# Changing a minibinder against very short patch repair endonuclease

A tryptophan on one of the target's helices was the landmark of this site, surrounded by other aromatic rings and many lysines and arginines. The target was bacterial very short patch repair endonuclease, and the binder was a helical protein of 63 residues.

Target sequence: MDTISSAERSALMSRVRSRKNRSTELKLATLFRAAGIKGWRRHYPIIGKPDFVFRSRKIAIFVDGDFWHGNPDNLRIPKSRVDFWMAKIDKNRIRDSVVNSTLKERGWTVIRIWESTLQKFPDECIKRVTSVLS

Starting binder: MTLEEQIKEKERIMAKLEAIVNYLFDKFMSEEITGEEYEKLNETLQEYYRVDDQKQALLKALQ

In silico complex, binder last:
Amino acid sequence: MDTISSAERSALMSRVRSRKNRSTELKLATLFRAAGIKGWRRHYPIIGKPDFVFRSRKIAIFVDGDFWHGNPDNLRIPKSRVDFWMAKIDKNRIRDSVVNSTLKERGWTVIRIWESTLQKFPDECIKRVTSVLS
Amino acid sequence: MTLEEQIKEKERIMAKLEAIVNYLFDKFMSEEITGEEYEKLNETLQEYYRVDDQKQALLKALQ
Repeated sequence: MDTISSAERSALMSRVRSRKNRSTELKLATLFRAAGIKGWRRHYPIIGKPDFVFRSRKIAIFVDGDFWHGNPDNLRIPKSRVDFWMAKIDKNRIRDSVVNSTLKERGWTVIRIWESTLQKFPDECIKRVTSVLS
Repeated sequence: MTLEEQIKEKERIMAKLEAIVNYLFDKFMSEEITGEEYEKLNETLQEYYRVDDQKQALLKALQ
């Protein structure tokens, strides 16, 4: 049978949508494994949909794309519409701030890591995580 | 093609790429973006920067 049921199609599309998170997870997950860090989960169902969660320690980790989340140290805005793009990025920054505050009010420790920082300084990123795991 | 014609072509490409980035970023902001579309969003933005770098090199050569 070559026919895909509606449920199978929905599950396949859900996996497709999560591939970008999988790529981010693979990089950081590889670093966690190399450092012997255990106890993390991906796709834990809490506000903000963190990339990694250490549930027992209530640690939420986000790996943020530099452009989409507005990294001021690594942000190249299309010059023809700077105000337009900055307004969009600012809305995302506000959403991030609300997520951070809500998680902190609920007892979570929130770590946000720029994708560029993870690429350039992976050991520093691991040290940040280990410092809160102790 | 002349340098001026090459620059115009880069600008044409960049306008198309920016329109795609804007469309996909709106889907990202509304949480309606698929994983394939998110991948395309990232790739399109990187292509925009690459073409812009090429345009800047042509502008320097024209100066």

Every structure here was computed, and every binding outcome was inferred from those models, not measured.

The binder's first helix lay against the target's Trp68, Phe84, Trp85 and Lys88, while its second ran past Phe67, Trp68 and the Arg76 loop. Each mutant was built on and compared with the reference, meaning the best design up to that point.

## Y49R

Y49R gave a far looser predicted binder and was dropped. Tyr49, on the second helix, had rested against the target's Arg76 and hydrogen-bonded to its backbone. The mutant could not be placed reliably, plausibly because it replaced a ring with a positive charge beside another arginine.

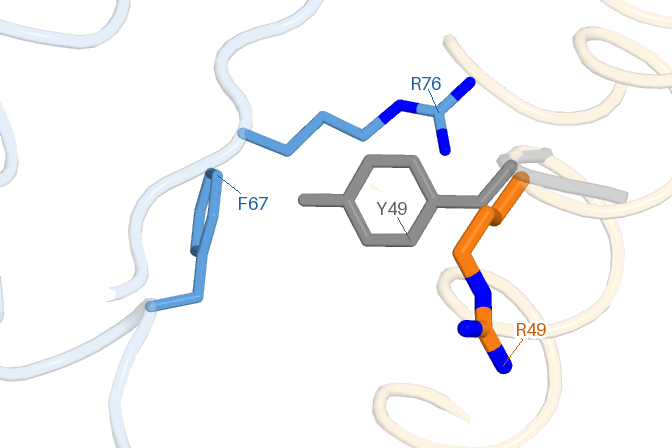
Y49R overlaid on the reference pose near target Phe67 and Arg76, with the old side chain gray, the new one orange and target residues blue. These views use one predicted model apiece and draw its polar contacts as dashes; only those that persist from model to model count as bonds in the text.

## E39D

With E39D, the complex was predicted to be more stable, and this became the reference. Glu39, on the second helix, had only grazed the target's Lys20. The shorter Asp39 settled against Arg22 and Ser23, hydrogen-bonding to the serine's side chain and backbone, which may explain the gain.

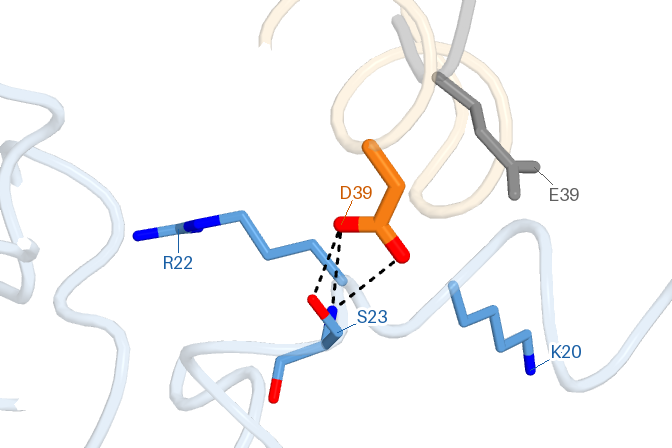
E39D with target Lys20, Arg22 and Ser23.

## L41F

Next came L41F: predicted affinity improved, and the change was kept. Leu41, on the second helix, had touched the target's Trp68, whereas Phe41 also reached Phe67. The binder's Phe25 gained contact with target Phe67 and Ile89, suggesting a fuller hydrophobic cluster, although its Leu45 lost Trp68.

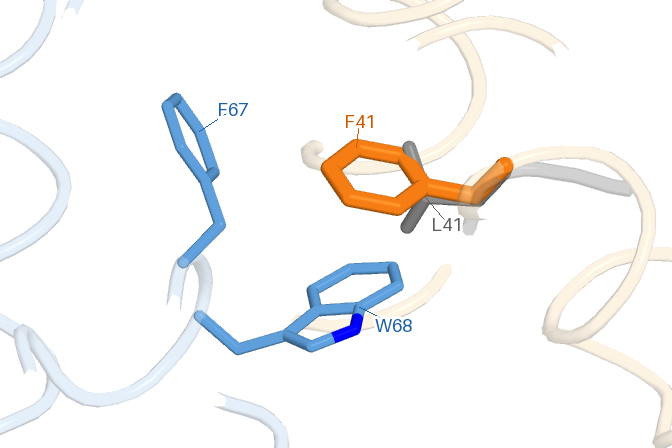
L41F with target Phe67 and Trp68.

## E31G

E31G yielded a predicted binder equivalent to the reference and was not kept. Glu31, in the loop between the helices, had originally paired with the target's Arg95 but by now paired with Lys49. Glycine gave up that salt bridge at no evident cost, perhaps because new backbone hydrogen bonds to target Ser18 and Arg19 compensated.

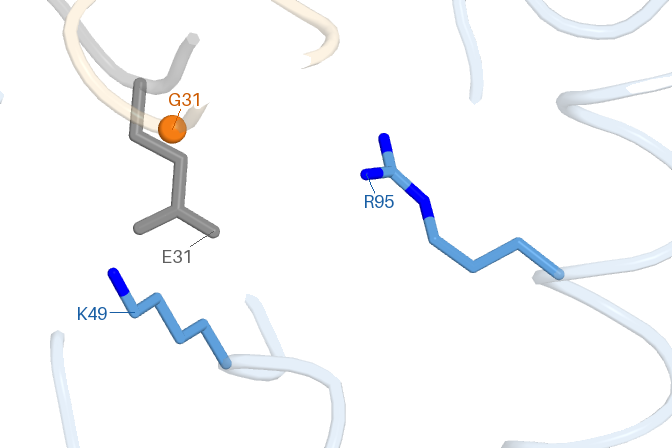
E31G with target Lys49 and Arg95.

## F25L+E36R+D52N

Given F25L+E36R+D52N, the complex was expected to be far less stable, and the reference stayed. Phe25, on the first helix, had nestled among the target's Phe67, Trp68, Trp85, Lys88 and Ile89. On the second helix, Glu36 and Asp52 had formed salt bridges with target Lys20 and Arg76. The mutant lost a ring and both acids and had no dependable pose, so no single change could be blamed.

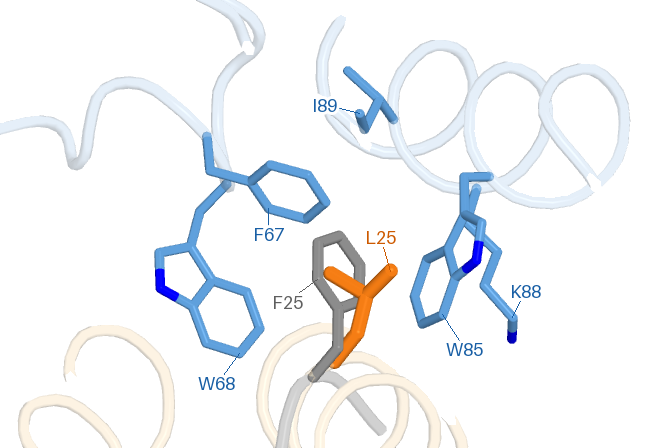
F25L with target Phe67, Trp68, Trp85, Lys88 and Ile89.

## D26W

For D26W, predicted affinity fell sharply, and the change was discarded. Asp26, on the first helix, had formed a salt bridge with the target's Lys88, while tryptophan found no lasting partner. The binder's Asn22 also lost its hydrogen bond to that lysine, suggesting that the bulky ring disturbed a polar arrangement.

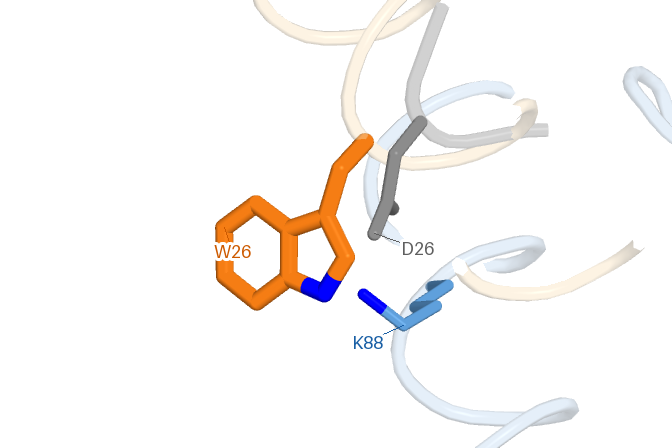
D26W with target Lys88.

## D39E

D39E produced a binder predicted to match the reference, so Asp39 stayed. Glutamate lost the packing against the target's Arg22 and Ser23 but retained the hydrogen bonds to Ser23. With Phe41 present, either acid evidently reached the serine, so aspartate's earlier advantage seemed to depend on context.

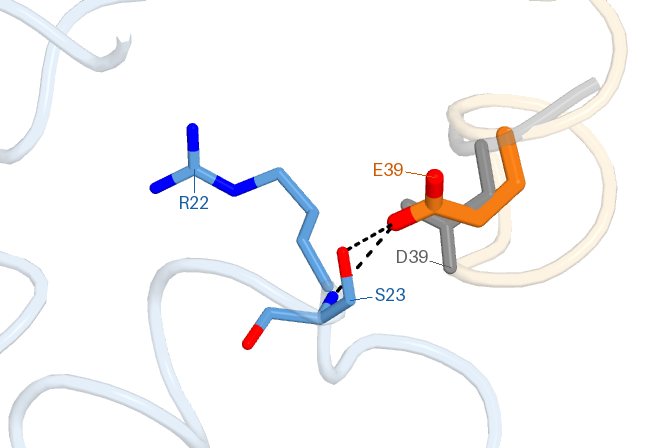
D39E with target Arg22 and Ser23.

## F25V

Once the binder acquired F25V, the modelled complex was much less stable, and the change was rejected. Valine touched only the target's Phe84 and Trp85, giving up Phe25's contacts with Phe67, Trp68, Lys88 and Ile89. The binder's Glu18 also let go of Trp85. A small, branched side chain probably could not span this broad patch.

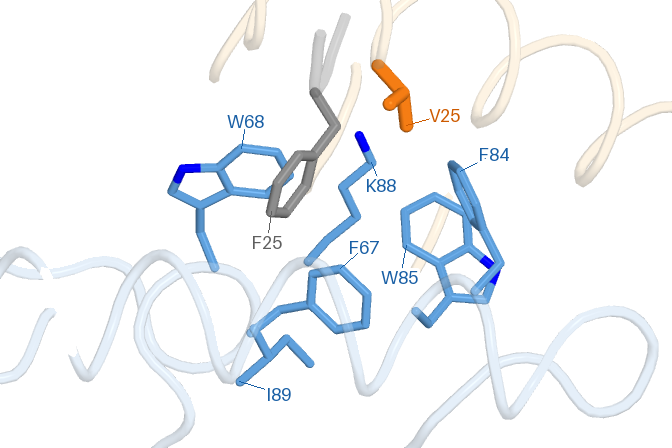
F25V with target Phe67, Trp68, Phe84, Trp85, Lys88 and Ile89.

## V21I+E36R+D39S

Under V21I+E36R+D39S, predicted affinity held steady, and the reference was unchanged. Ile21, on the first helix, met the target's Trp85 just as valine had. Arg36 exchanged a salt bridge to Lys20 for packing on Arg19, and Ser39 made no consistent contact. These acids appeared dispensable, though gains and losses could have cancelled.

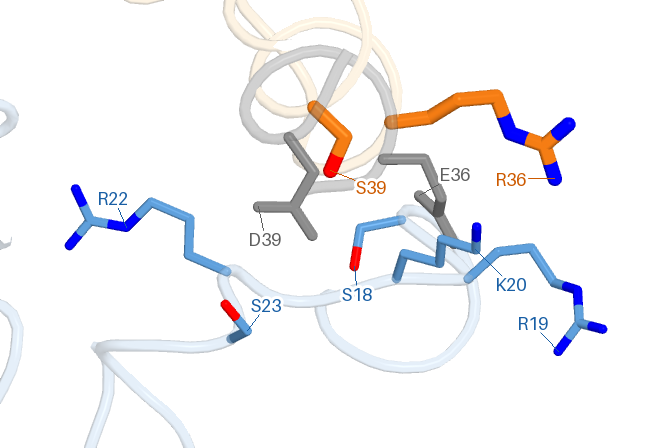
D39S and E36R with target Ser18, Arg19, Lys20, Arg22 and Ser23.

## M29I+E31G+F41L

M29I+E31G+F41L gave a far tighter predicted binder and became the reference. Ile29, at the end of the first helix, kept methionine's packing on the target's Lys91, Asn92 and Arg95, plus the backbone hydrogen bond to Arg95. Gly31 replaced the salt bridge to Lys49 with a backbone hydrogen bond, and Leu41 kept Trp68 but released Phe67.

The pose shifted, bringing the binder's Glu18 and Val21 onto target Phe84. E31G alone had been neutral and F41L undid an earlier gain, but M29I was never tried alone, so the credit belonged to the combination.

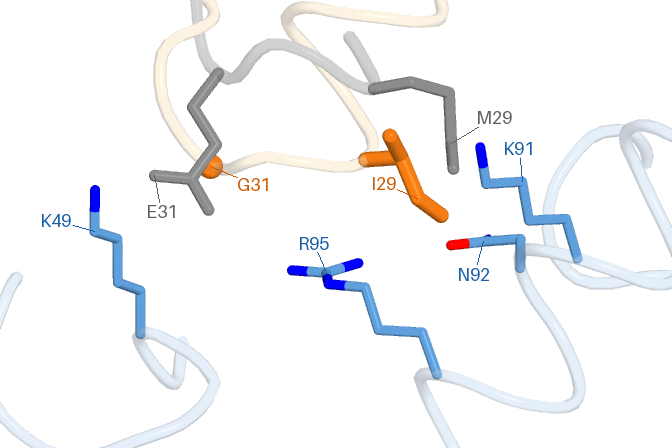
M29I and E31G with target Lys49, Lys91, Asn92 and Arg95.

## F25R

With F25R in place, the complex was predicted to be far less stable, so Phe25 stayed. The ring had been lying against the target's Trp68, Lys88 and Asn92. Arginine still reached the first two but brought its positive charge close to Lys88, and the pose moved. Repulsion probably added to the cost of losing the ring.

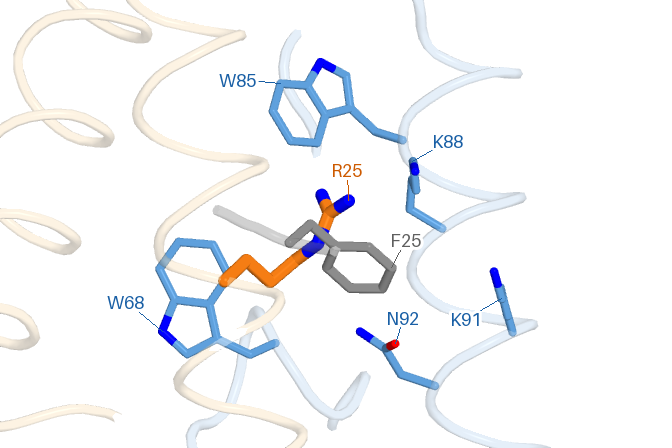
F25R with target Trp68, Trp85, Lys88, Lys91 and Asn92.

## L41R

L41R left predicted affinity about the same and was not adopted. Arginine packed against the target's Trp68 as leucine had, presumably through the hydrocarbon part of its side chain. Nearby contacts rearranged, with the binder's Val21 gaining Trp68 and its Phe28 losing it.

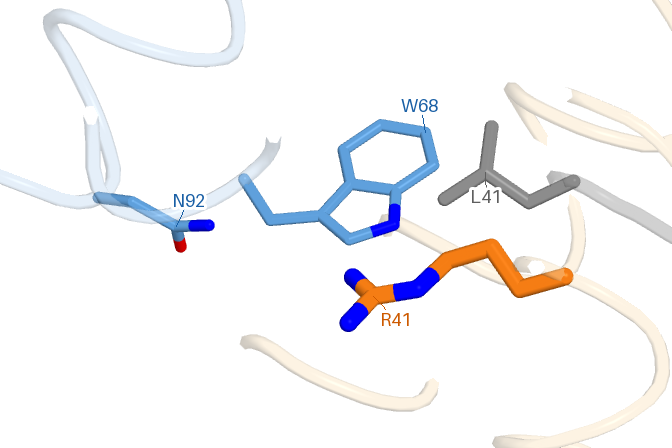
L41R with target Trp68 and Asn92.

## E18D+V21Y+D52E

E18D+V21Y+D52E yielded a much looser predicted binder and was set aside. Glu18, on the first helix, had formed a salt bridge with the target's Arg81. Val21 had fitted against Phe84, Trp85 and Lys88, and Asp52 had hydrogen-bonded to the Lys79–Ser80 loop. No convincing pose emerged. Crowding by tyrosine or the altered reach of either acid could have been responsible.

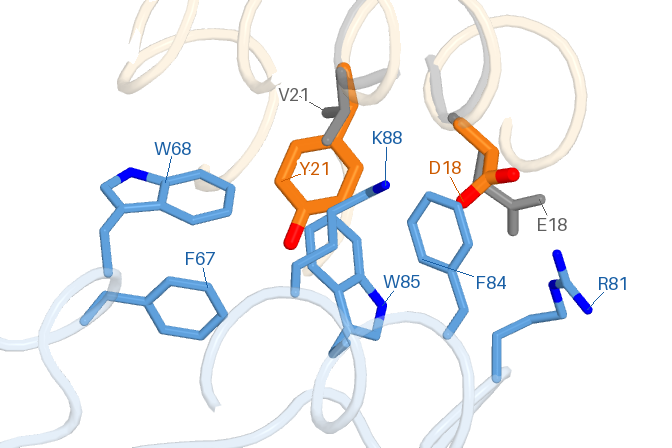
V21Y and E18D overlaid on the reference pose near target Phe67, Trp68, Arg81, Phe84, Trp85 and Lys88.

## L41A

Carrying L41A, the complex was expected to be less stable, and Leu41 was retained. Alanine still touched the target's Trp68, but the pose shifted: the binder's Glu18 lost its salt bridge to Arg81, and both Glu18 and Val21 left Phe84. Since phenylalanine, leucine and arginine had all served here, side-chain bulk seemed to be what mattered.

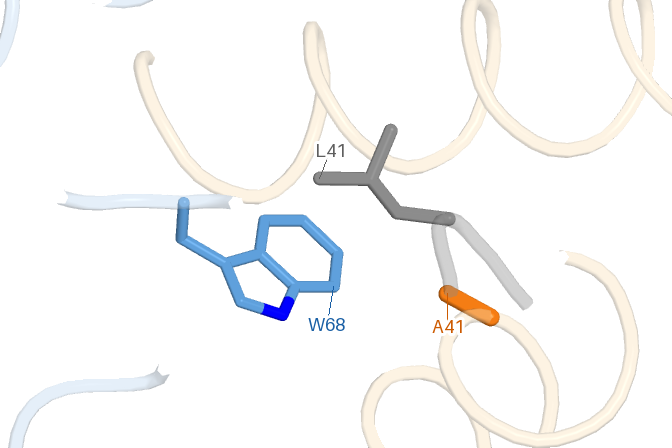
L41A with target Trp68.

## M14Q+F28Y+Y38M

For M14Q+F28Y+Y38M, predicted affinity was maintained, and the reference stood. On the first helix, position 14 only brushed the target's Ser80 either way, while Tyr28 kept Asn92 and traded packing on Trp68 for a hydrogen bond to His69. On the second, Met38 gave up tyrosine's contact with Arg22. These positions looked tolerant, at least when changed together.

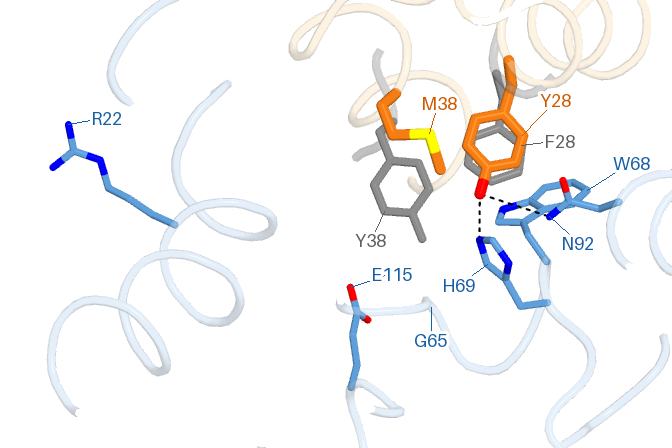
F28Y and Y38M with target Arg22, Gly65, Trp68, His69, Asn92 and Glu115.

## I29M+D39A+Y49R

I29M+D39A+Y49R made a far looser predicted binder, with no trustworthy pose, and was dropped. Ile29 had lain against the target's Lys91, Asn92 and Arg95, whereas Asp39 by now only skimmed Arg19. Tyr49 had packed against Phe67, Arg76 and Pro78. Y49R was the likeliest cause, given its earlier result alone, though the other changes could have contributed.

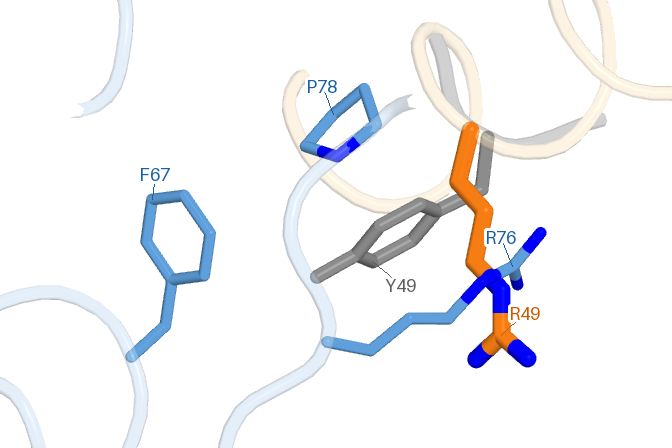
Y49R overlaid on the reference pose near target Phe67, Arg76 and Pro78.

## What the target wanted from a binder

The best design was the reference established by M29I+E31G+F41L, which differed from the start by M29I+E31G+E39D. It had a confidently modelled interface and was predicted to bind far better than the starting binder.

Final binder: MTLEEQIKEKERIMAKLEAIVNYLFDKFISGEITGEEYDKLNETLQEYYRVDDQKQALLKALQ

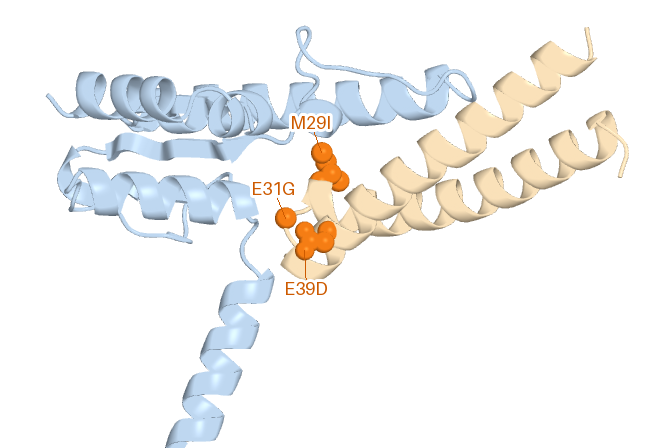
The final complex, with the target pale blue, the binder pale orange and side chains that differ from the start as orange spheres.

The predictions favored hydrophobic coverage of the target's aromatic patch. That meant phenylalanine at binder position 25, a bulky side chain at 41 against Trp68, and valine, or possibly isoleucine, at 21 against Trp85. Tyrosine at 49 suited the Arg76 loop, supplying both a ring and a hydrogen bond. Ile29 with Gly31 was favored as a pair, alongside Leu41.

Around this core, the models favored keeping Asp26, whose partner in the earlier pose was the target's Lys88. Binder Glu18, Asp52 and Asp53 supplied polar contacts to the target's Arg76–Arg81 loop, although none was tested alone. Positions 14, 28, 36, 38 and 39 appeared more forgiving.

The predictions argued against shrinking positions 25 or 41, putting tryptophan at 26, and placing arginine at 25 or 49, where it faced the target's own positive charges.